# Side-chain replacements in a nanobody directed at an IrrE N-terminal-like domain

The target is an IrrE N-terminal-like domain-containing protein from Candidatus Synechococcus spongiarum.

Target sequence: MPLATPWQHGYALARSLRHALSYGDSRFDFTAPGQPALHYWETAMPSSRMEGLVSAGGPACAITSQRRETAKRFVLARALGDYIGRSDAGLGILTSMDTARQARSRAFAAELLAPAESLRPRLADQGVNVHDLGQEFDVSTQLINHQITNHGLPQPYSSSAHG

Starting nanobody, numbered sequentially along the chain: QVQLVESGGGLVQVGGSLRLSCVVSGSIPPNSRMGWYRQAPGKRREMVADINSGGSPYYAGSVKGRFTISRDNAKKTSYLQMNNVKPEDTGVYYCRLTGQDSYWGQGTQVTVSS

Backbone model:
């Protein structure tokens, strides 16, 4: 069996968490009762390349400079994935770098917030577009487009000629 | 197994109010969201509001401040209170249960008249 790529690992972890919490097709809620809490604060970061920090241990905590709701949700999802998926006890630093750890947290966040198998049947419906799905899952259209590309999902509207 | 029954649609004057109800038959899985979508003629079905099992609502920008969603978990019912309605609120309103599986109601017509 080939080794999982960071992306595959991130997706698998997100799917496992959604399954464990019985989310199905539901929008993920960071404050939902009966699940691990992620406490967070908004603050300026020392560098524009540093998008957030994640606690080393104890209660899951994150700090981020993101203020737009969809960007904030993405960084918080990355923080959660880094917190639960790491094998070390150090602080988690979320950056824009293209390292294995950063790729894993980005894939985790994308799949947690906009799961490919929830998007697939919605994209097959006539009349659904990327904007509608972004609103439904409270994520950016950019995130929806990444999921379409990375999972080979049906194209919206431009695919409406199917059928 | 799971069925959604909508009620409360009809004709309402601009600036008026209307309350929609949706009763779910069968089991509601944990972390399920109860929601309302609408579709005007010639337009895509769009989300209006939904609410998680803990009662935290989420609204589309076009209805925030005018509509209120609530749920009664004991009655397995969601409510959409529509206040200060506008002509652009006209459409078929669909109840949705989103969770392990997604379910839709048959829709109820809301028509806003001047």
């Amino acid at each position: 069996m080939p080794l999982a790529t960071p992306w595959q690992h991130g997706y698998a972890l997100a799917r496992s968490l959604r399954h464990a919490l019985s989310y199905g097709d539901s929008r993920f809620d960071f404050t939902a009762p009966g699940q691990p809490a992620l406490h967070y604060w908004e603050t300026a970061m020392p560098s524009s390349r540093m998008e957030g920090l994640v606690s080393a241990g104890g209660p899951a905590c994150a700090i981020t400079s993101q203020r737009r709701e969809t960007a904030k949700r993405f960084v918080l999802a990355r923080a959660l994935g880094d917190y639960i998926g790491r094998s070390d006890a150090g602080l988690g630093i979320l950056t824009s770098m293209d390292t294995a750890r950063q790729a894993r947290s980005r894939a985790f966040a994308a799949e947690l917030l906009a799961p490919a198998e929830s998007l697939r049947p919605r994209l097959a419906d006539q009349g659904v577009n990327v904007h509608d799905l972004g609103q439904e899952f409270d994520v950016s259209t950019q995130l929806i487009n990444h999921q379409i590309t990375n999972h080979g999902l049906p194209q919206p509207y431009s695919s409406s000629a199917h059928g | 197994q799971v069925q959604l029954v909508e009620s409360g649609g009809g004709l309402v004057q601009v600036g008026g109010s209307l309350r929609l109800s949706c009763v779910v038959s069968g089991s509601i899985p944990p972390n399920s969201r109860m929601g309302w979508y609408r579709q005007a003629p010639g337009k895509r079905r769009e989300m209006v509001a939904d609410i998680n099992s803990g009662g935290s609502p989420y609204y589309a920008g076009s209805v925030k401040g005018r509509f209120t969603i609530s749920r009664d978990n004991a009655k397995k019912t969601s409510y959409l209170q529509m206040n200060n309605v506008k002509p652009e609120d006209t459409g078929v309103y669909y109840c949705r249960l989103t969770g392990q599986d997604s379910y839709w109601g048959q829709g109820t017509q809301v028509t806003v008249s001047s």

None of these nanobodies has been made or assayed, so every structure and binding effect described here is a computed prediction.

## S102N

The first variant carries S102N in CDR3, and the predicted effect is positive. The binder's Ser102 only grazes Asp25, in a loop of the target, whereas Asn102 forms a hydrogen bond with it. Asparagine reaches a little farther than serine, and its amide is a good donor for an aspartate, which probably explains the gain. The binder's Gln100 also comes to rest against target Ser22. This variant becomes the working design.

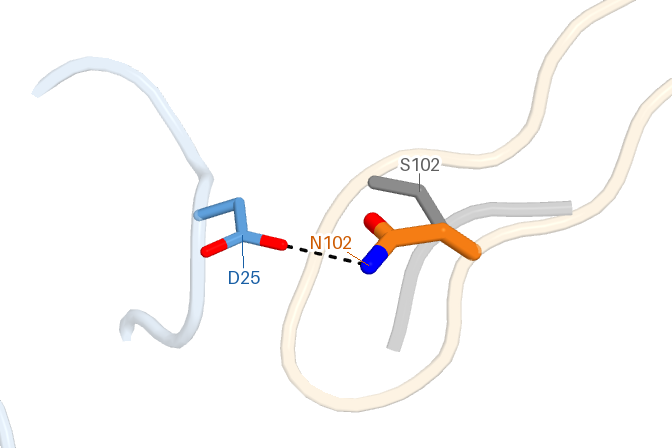
S102N beside target Asp25, with the old side chain in gray, the new one in orange and the target's residues in blue. Each close-up shows one of several predicted models, with close polar atoms joined by dashes; the description keeps to bonds found in a majority of the models.

## N31G/R33K/G99A

N31G and R33K in CDR1, together with G99A in CDR3, are predicted to be very harmful. The variant has no reliable binding pose, so only the old contacts offer clues.

In the working design, Asn31 hydrogen bonds to the backbone of target Leu21, packs against Tyr23 and bonds through its own backbone to Ser26. Binder Arg33 makes a salt bridge with target Asp29, and binder Gly99 shares a backbone hydrogen bond with target Asp25. Glycine at 31 removes the side chain that grips the target, which is a plausible cost, but the three replacements cannot be judged separately. None is kept.

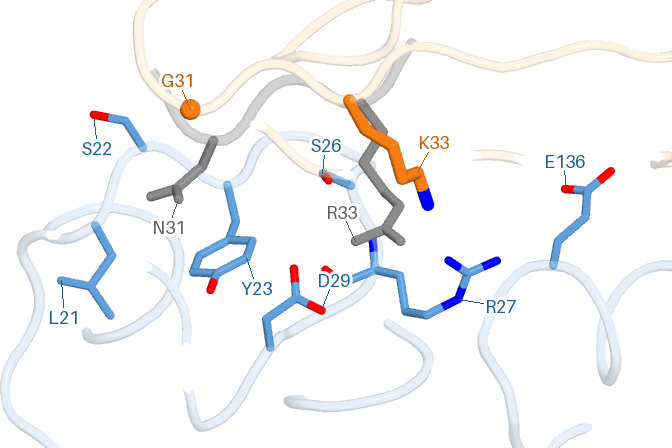
R33K and N31G, laid onto the earlier design's pose, near target Leu21, Tyr23, Ser26, Arg27 and Asp29.

## N31L/S32T/G99N

For N31L and S32T in CDR1 with G99N in CDR3, the predicted effect is strongly negative. Again no dependable complex emerges. Leucine is about the size of asparagine but cannot supply its side-chain hydrogen bond to the backbone of target Leu21. Binder Ser32 has little contact to lose, only brushing target Ser26, while replacing Gly99 could strain the backbone that pairs with target Asp25. Any of these may contribute, and the S102N variant remains the working design.

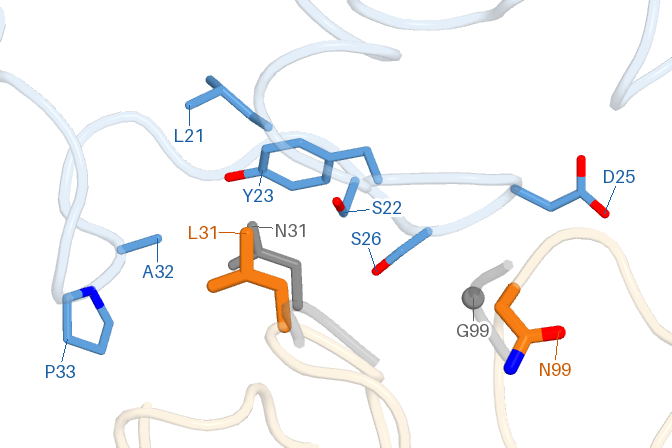
N31L and G99N, laid onto the earlier design's pose, with target Leu21, Tyr23, Asp25 and Ser26.

## N31R/R33D/D101G

Combining N31R and R33D in CDR1 with D101G in CDR3 is predicted to be very helpful. Binder Arg31 retains the hydrogen bonds to target Leu21 and Ser26 and the packing on Tyr23. Its longer side chain also lies along Leu21 and Ser22 and reaches a new hydrogen-bond partner, target Gln35.

At binder position 33, the old arginine pairs with target Asp29 but also sits close to the like charge of target Arg27. Aspartate gives up the salt bridge and removes that repulsion, while making only light contact with Ser26 and Arg27. Neither aspartate nor glycine at 101 touches the target steadily, and binder Gln100 loses its contact with Ser22.

The wider reach at 31 and the better charge match at 33 are both reasonable explanations, though no replacement is tested alone. All three enter the working design.

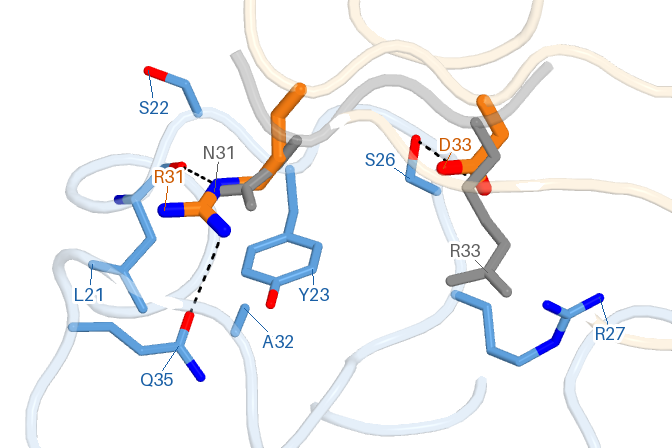
N31R and R33D among target Leu21, Ser22, Tyr23, Ser26, Arg27 and Gln35.

## D33S/N52E/R96E

The predicted effect of D33S in CDR1, N52E in CDR2 and R96E in CDR3 is strongly negative, and the variant cannot be placed on the target with confidence.

Charge offers a likely reason. In the working design, Arg96 forms a salt bridge with Glu136 on a target helix, and Asn52 hydrogen bonds to target Asp29. Glutamates at these binder positions would each face an acidic residue. Glu96 might be attracted to the nearby target Arg122, but that does not rescue the combination. Ser33 also withdraws a negative charge from beside target Arg27. The working design is unchanged.

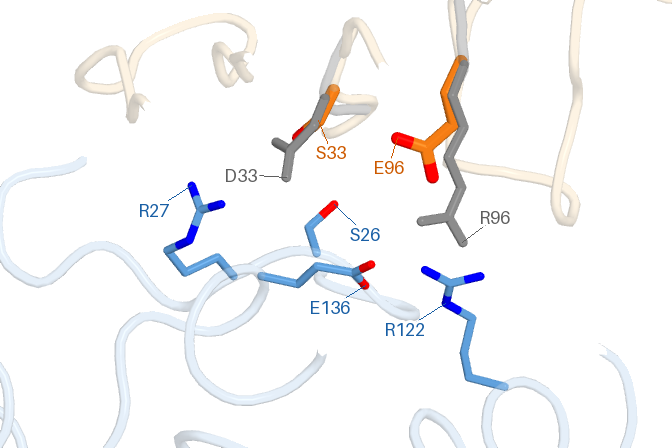
R96E and D33S, laid onto the earlier design's pose, with target Ser26, Arg27, Arg122 and Glu136.

## Y58R

On its own, Y58R in CDR2 is predicted to be harmful. Binder Tyr58 packs against target Arg27, Gln135 and Asp138, and hydrogen bonds to both Asp138 and the Gln135 backbone. Arginine keeps the Gln135 bond and the packing on Arg27, and adds a bond to the Glu136 backbone. However, it loses Asp138 and brings a positive charge close to Arg27.

The binder's framework residues Tyr37 and Met47 also lose their contacts with target Glu136. In this setting, the added backbone bond seems too little to pay for those losses and the repulsion. The working design keeps its tyrosine.

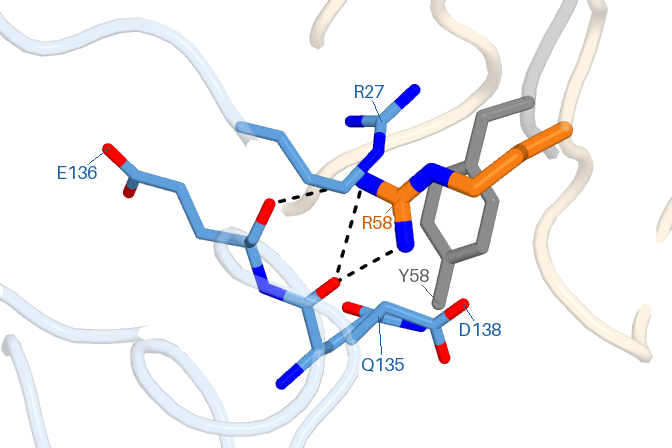
Y58R with target Arg27, Gln135, Glu136 and Asp138.

## Y58R/R96K/N102Q

When Y58R is joined by R96K and N102Q in CDR3, the predicted effect is positive. Binder Arg58 makes the same contacts as in the previous variant. Lys96 preserves the salt bridge to target Glu136 and, like the arginine it replaces, lies near target Arg122.

Gln102 is one carbon longer than asparagine. It trades the hydrogen bond with target Asp25 for packing on Asp25 and Arg122 and a bond to the backbone of Ser118, so it spans the target's loop and a helix. Elsewhere, binder Asp33 gains a hydrogen bond to the Arg27 backbone, and the backbone of Gly101 gains one to Asp25. Binder Arg31 loses its bond to Ser26, and Tyr37 and Met47 no longer pack on Glu136, although Tyr37 still hydrogen bonds to it.

Since Y58R alone is unfavorable, the benefit probably comes from one or both CDR3 replacements, or from how the three work together. The whole set is carried into the working design.

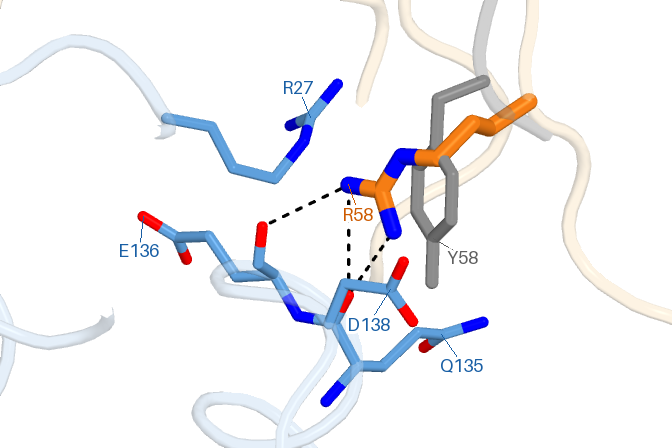
Y58R as it sits in the triple variant, with target Arg27, Gln135, Glu136 and Asp138.

## S32G

The single CDR1 replacement S32G is predicted to be harmful. Serine and glycine both make only marginal contact with target Ser26, so the local contacts do not explain the result.

Small shifts appear elsewhere. Binder Pro30 meets target Ser22 and Arg31 regains its bond to Ser26, while Asp33 stops packing on Ser26. In the framework, Tyr37 loses its bond to target Glu136 and Arg44 its packing on Gly127. Glycine may loosen the stretch of CDR1 between two contact residues. Ser32 stays.

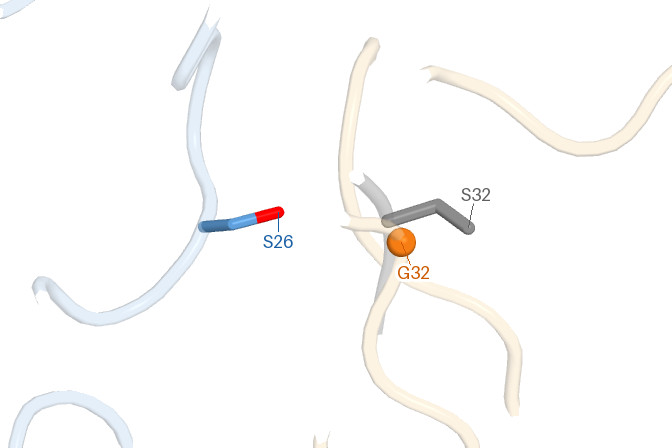
S32G next to target Ser26.

## S32G/R58I/K96G

Pairing S32G with R58I in CDR2 and K96G in CDR3 gives a strongly negative predicted effect, with no trustworthy pose. An isoleucine side chain cannot make the hydrogen bonds that binder Arg58 donates to the backbone of target Gln135 and Glu136. Glycine at 96 removes the salt bridge to Glu136. Two holds on the same helix are thus lost together, which probably adds to the cost already seen for S32G. The variant is set aside.

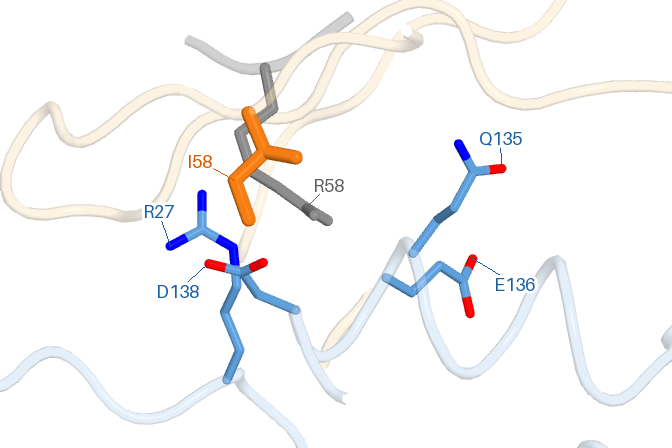
R58I with target Arg27, Gln135, Glu136 and Asp138.

## R31F/G101D/Q102M

R31F in CDR1, with G101D and Q102M in CDR3, is predicted to be highly harmful. The binding pose is too uncertain to show new contacts. Phenylalanine lacks the donors that binder Arg31 offers to target Leu21, Tyr23 and Gln35. Methionine resembles Gln102 in length but has no amide for the backbone of target Ser118. Asp101 would return a negative charge to a position whose backbone now bonds to target Asp25. The blame cannot be divided among them, and none is adopted.

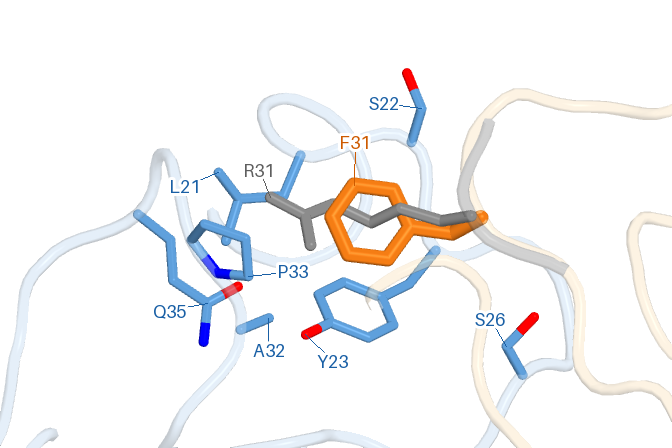
R31F with target Leu21, Ser22, Tyr23, Ser26 and Gln35.

## R31F/N52R/Q102Y

With R31F in CDR1, N52R in CDR2 and Q102Y in CDR3, the predicted effect is again strongly negative. Binder Phe31 packs against target Leu21, Tyr23 and Ala32 but makes none of the arginine's hydrogen bonds. Where Asn52 now only skims target Asp29, Arg52 forms a salt bridge with it, at the price of lying near target Arg27 and Arg73. Tyr102 reproduces the contacts of Gln102.

Binder Tyr37 also loses its bond to Glu136, and Arg44 its packing on Gly127. The missing bonds at 31 and the crowded positive charges around 52 are the likeliest costs, showing that a new salt bridge need not mean a better design. The working design stands.

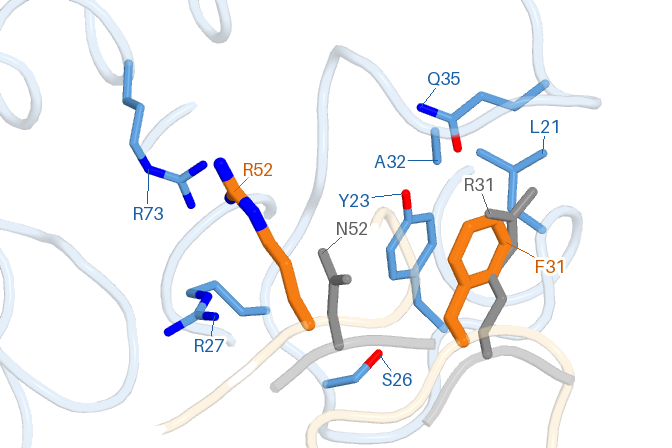
R31F and N52R with target Leu21, Tyr23, Arg27, Ala32, Gln35 and Arg73.

## G99K

G99K in CDR3 is predicted to be harmful. Lysine keeps the backbone hydrogen bond to target Asp25, but its side chain finds no partner. Binder Arg31 and Thr98 gain backbone bonds to target Ser26, and Arg44 swaps packing on Gly127 for a hydrogen bond. Meanwhile, binder Tyr37 and Arg58 both lose their bonds to target Glu136.

Fitting a side chain here may shift the nanobody slightly off that helix. This would be consistent with the poor predictions for the variants containing Ala99 or Asn99, although those carry other replacements. Gly99 is retained.

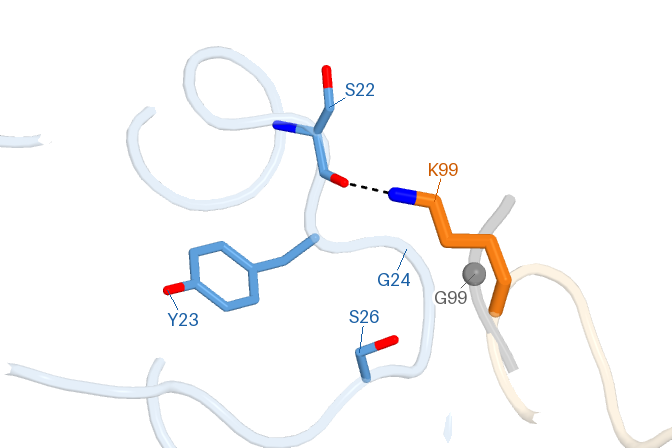
G99K near target Ser22, Tyr23, Gly24 and Ser26.

## G101H

For G101H, also in CDR3, the predicted effect is strongly negative. Binder Gly101 bonds to target Asp25 through its backbone, whereas histidine makes only glancing contact. The neighboring Gln102 stops packing on Asp25, though it gains a bond to target Arg122. Binder Tyr37 loses its bond to Glu136, and small gains by Arg31 at Leu21 and Arg44 at Gly127 do not compensate.

Glycine probably permits a close approach to Asp25 that a bulky ring hinders. The earlier designs with Asp101 also lack this backbone bond. The working design keeps Gly101.

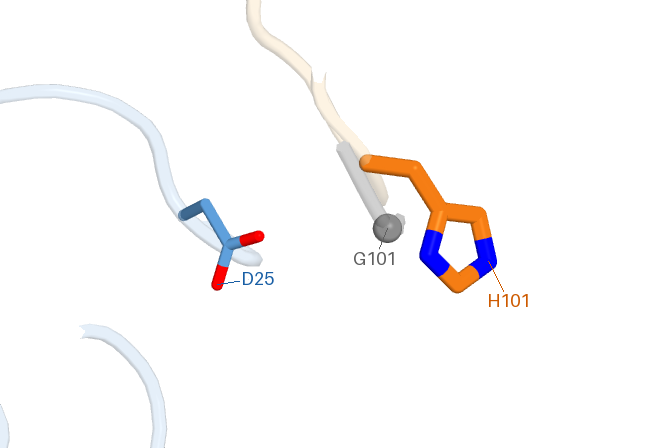
G101H beside target Asp25.

## D33R/R58Y/Q102S

Restoring the starting residues with D33R in CDR1, R58Y in CDR2 and Q102S in CDR3 is predicted to be very harmful, and no convincing pose results. Binder Asp33 forms a salt bridge with target Arg27 in the working design, so arginine would turn an attraction into a repulsion. Serine at 102 is probably too short to reach target Ser118 and Arg122. Tyr58 is a less likely culprit, since it outperforms arginine in the earlier direct comparison. These reversions are not kept.

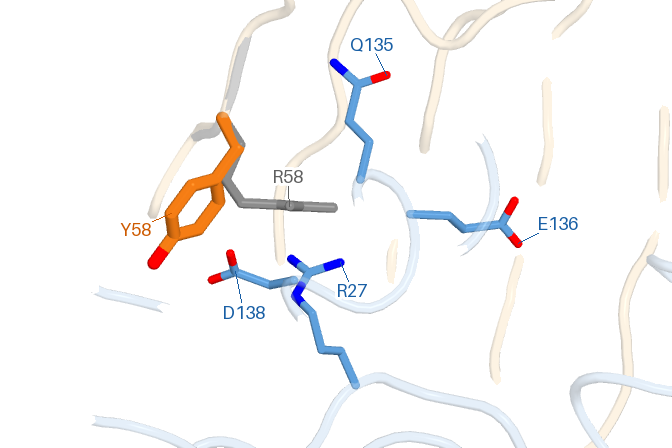
R58Y, laid onto the earlier design's pose, with target Arg27, Gln135, Glu136 and Asp138.

## R31K/R58A/T98S

R31K in CDR1, R58A in CDR2 and T98S in CDR3 together have a strongly negative predicted effect. Binder Lys31 still bonds to the backbone of target Leu21, packs on Ser22 and Tyr23, and gains a backbone bond to Ser26. It loses the hydrogen bonds to Tyr23 and Gln35.

Ala58 scarcely reaches target Arg27 and gives up the bonds to the Gln135 and Glu136 backbone. Ser98, lacking threonine's methyl group, no longer packs firmly on target Asp25. Each smaller side chain surrenders something, and the losses probably add up. The working design does not change.

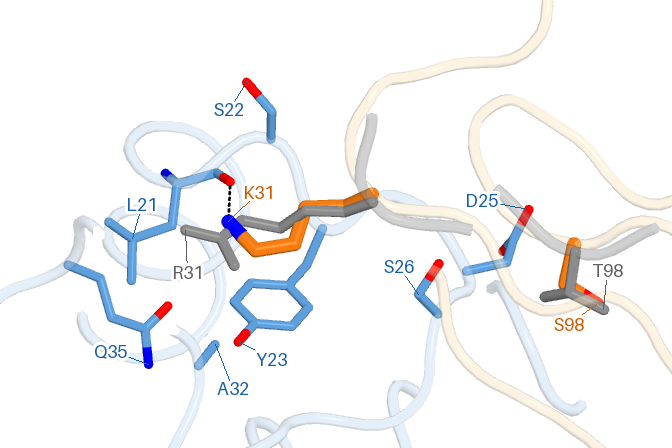
R31K and T98S with target Leu21, Ser22, Tyr23, Asp25, Ser26 and Gln35.

## The resulting design

The best design overall differs from the start by N31R/R33D/Y58R/R96K/D101G/S102Q. It is predicted to bind far better than the starting nanobody, with a confidently modelled interface.

Its sequence is: QVQLVESGGGLVQVGGSLRLSCVVSGSIPPRSDMGWYRQAPGKRREMVADINSGGSPRYAGSVKGRFTISRDNAKKTSYLQMNNVKPEDTGVYYCKLTGQGQYWGQGTQVTVSS

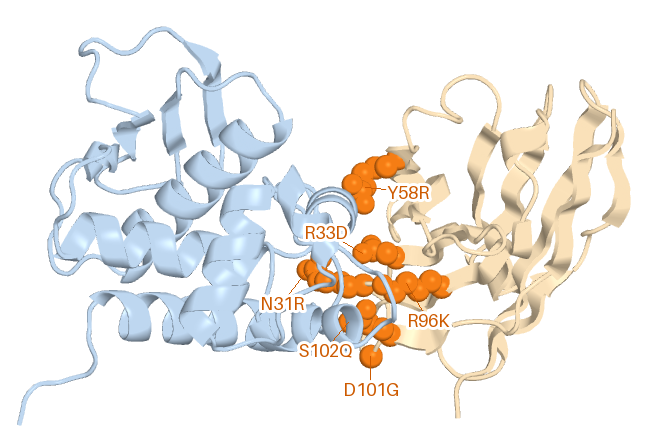
The whole final complex, with the target in pale blue, the binder in pale orange and the side chains that differ from the start as orange spheres.

## What this target wants from a binder

Along the target's stretch from Leu21 to Arg27, the predictions favor polar side chains and close backbone contact. Binder position 31 does best in designs with arginine, whose length and multiple donors reach Leu21, Tyr23 and Gln35. Target Arg27 is matched by the binder's Asp33 and Asp50. Around target Asp25, the preferred CDR3 has Thr98 for packing, glycines at 99 and 101 for backbone bonds, and Gln102 extending to target Ser118 and Arg122.

On the helix bearing target Asp132, Gln135 and Glu136, the predictions favor positive charges and hydrogen-bond donors. Binder Lys96 and Tyr37 hold Glu136, while the framework's Arg44 pairs with Asp132 and Met47 packs on Gln135. Position 58 appears to need a large side chain that can bond to the Gln135 backbone. Arginine serves in the best design, though tyrosine is preferred when nothing else changes.

The clearest things to avoid are glycine at binder position 32, lysine at 99 and histidine at 101, each predicted to be harmful alone. Evidence from combined replacements also argues against hydrophobic or shorter side chains at 31 and 58, loss of the positive charge at 96, and additional positive charge at 33 or 52 near target Arg27.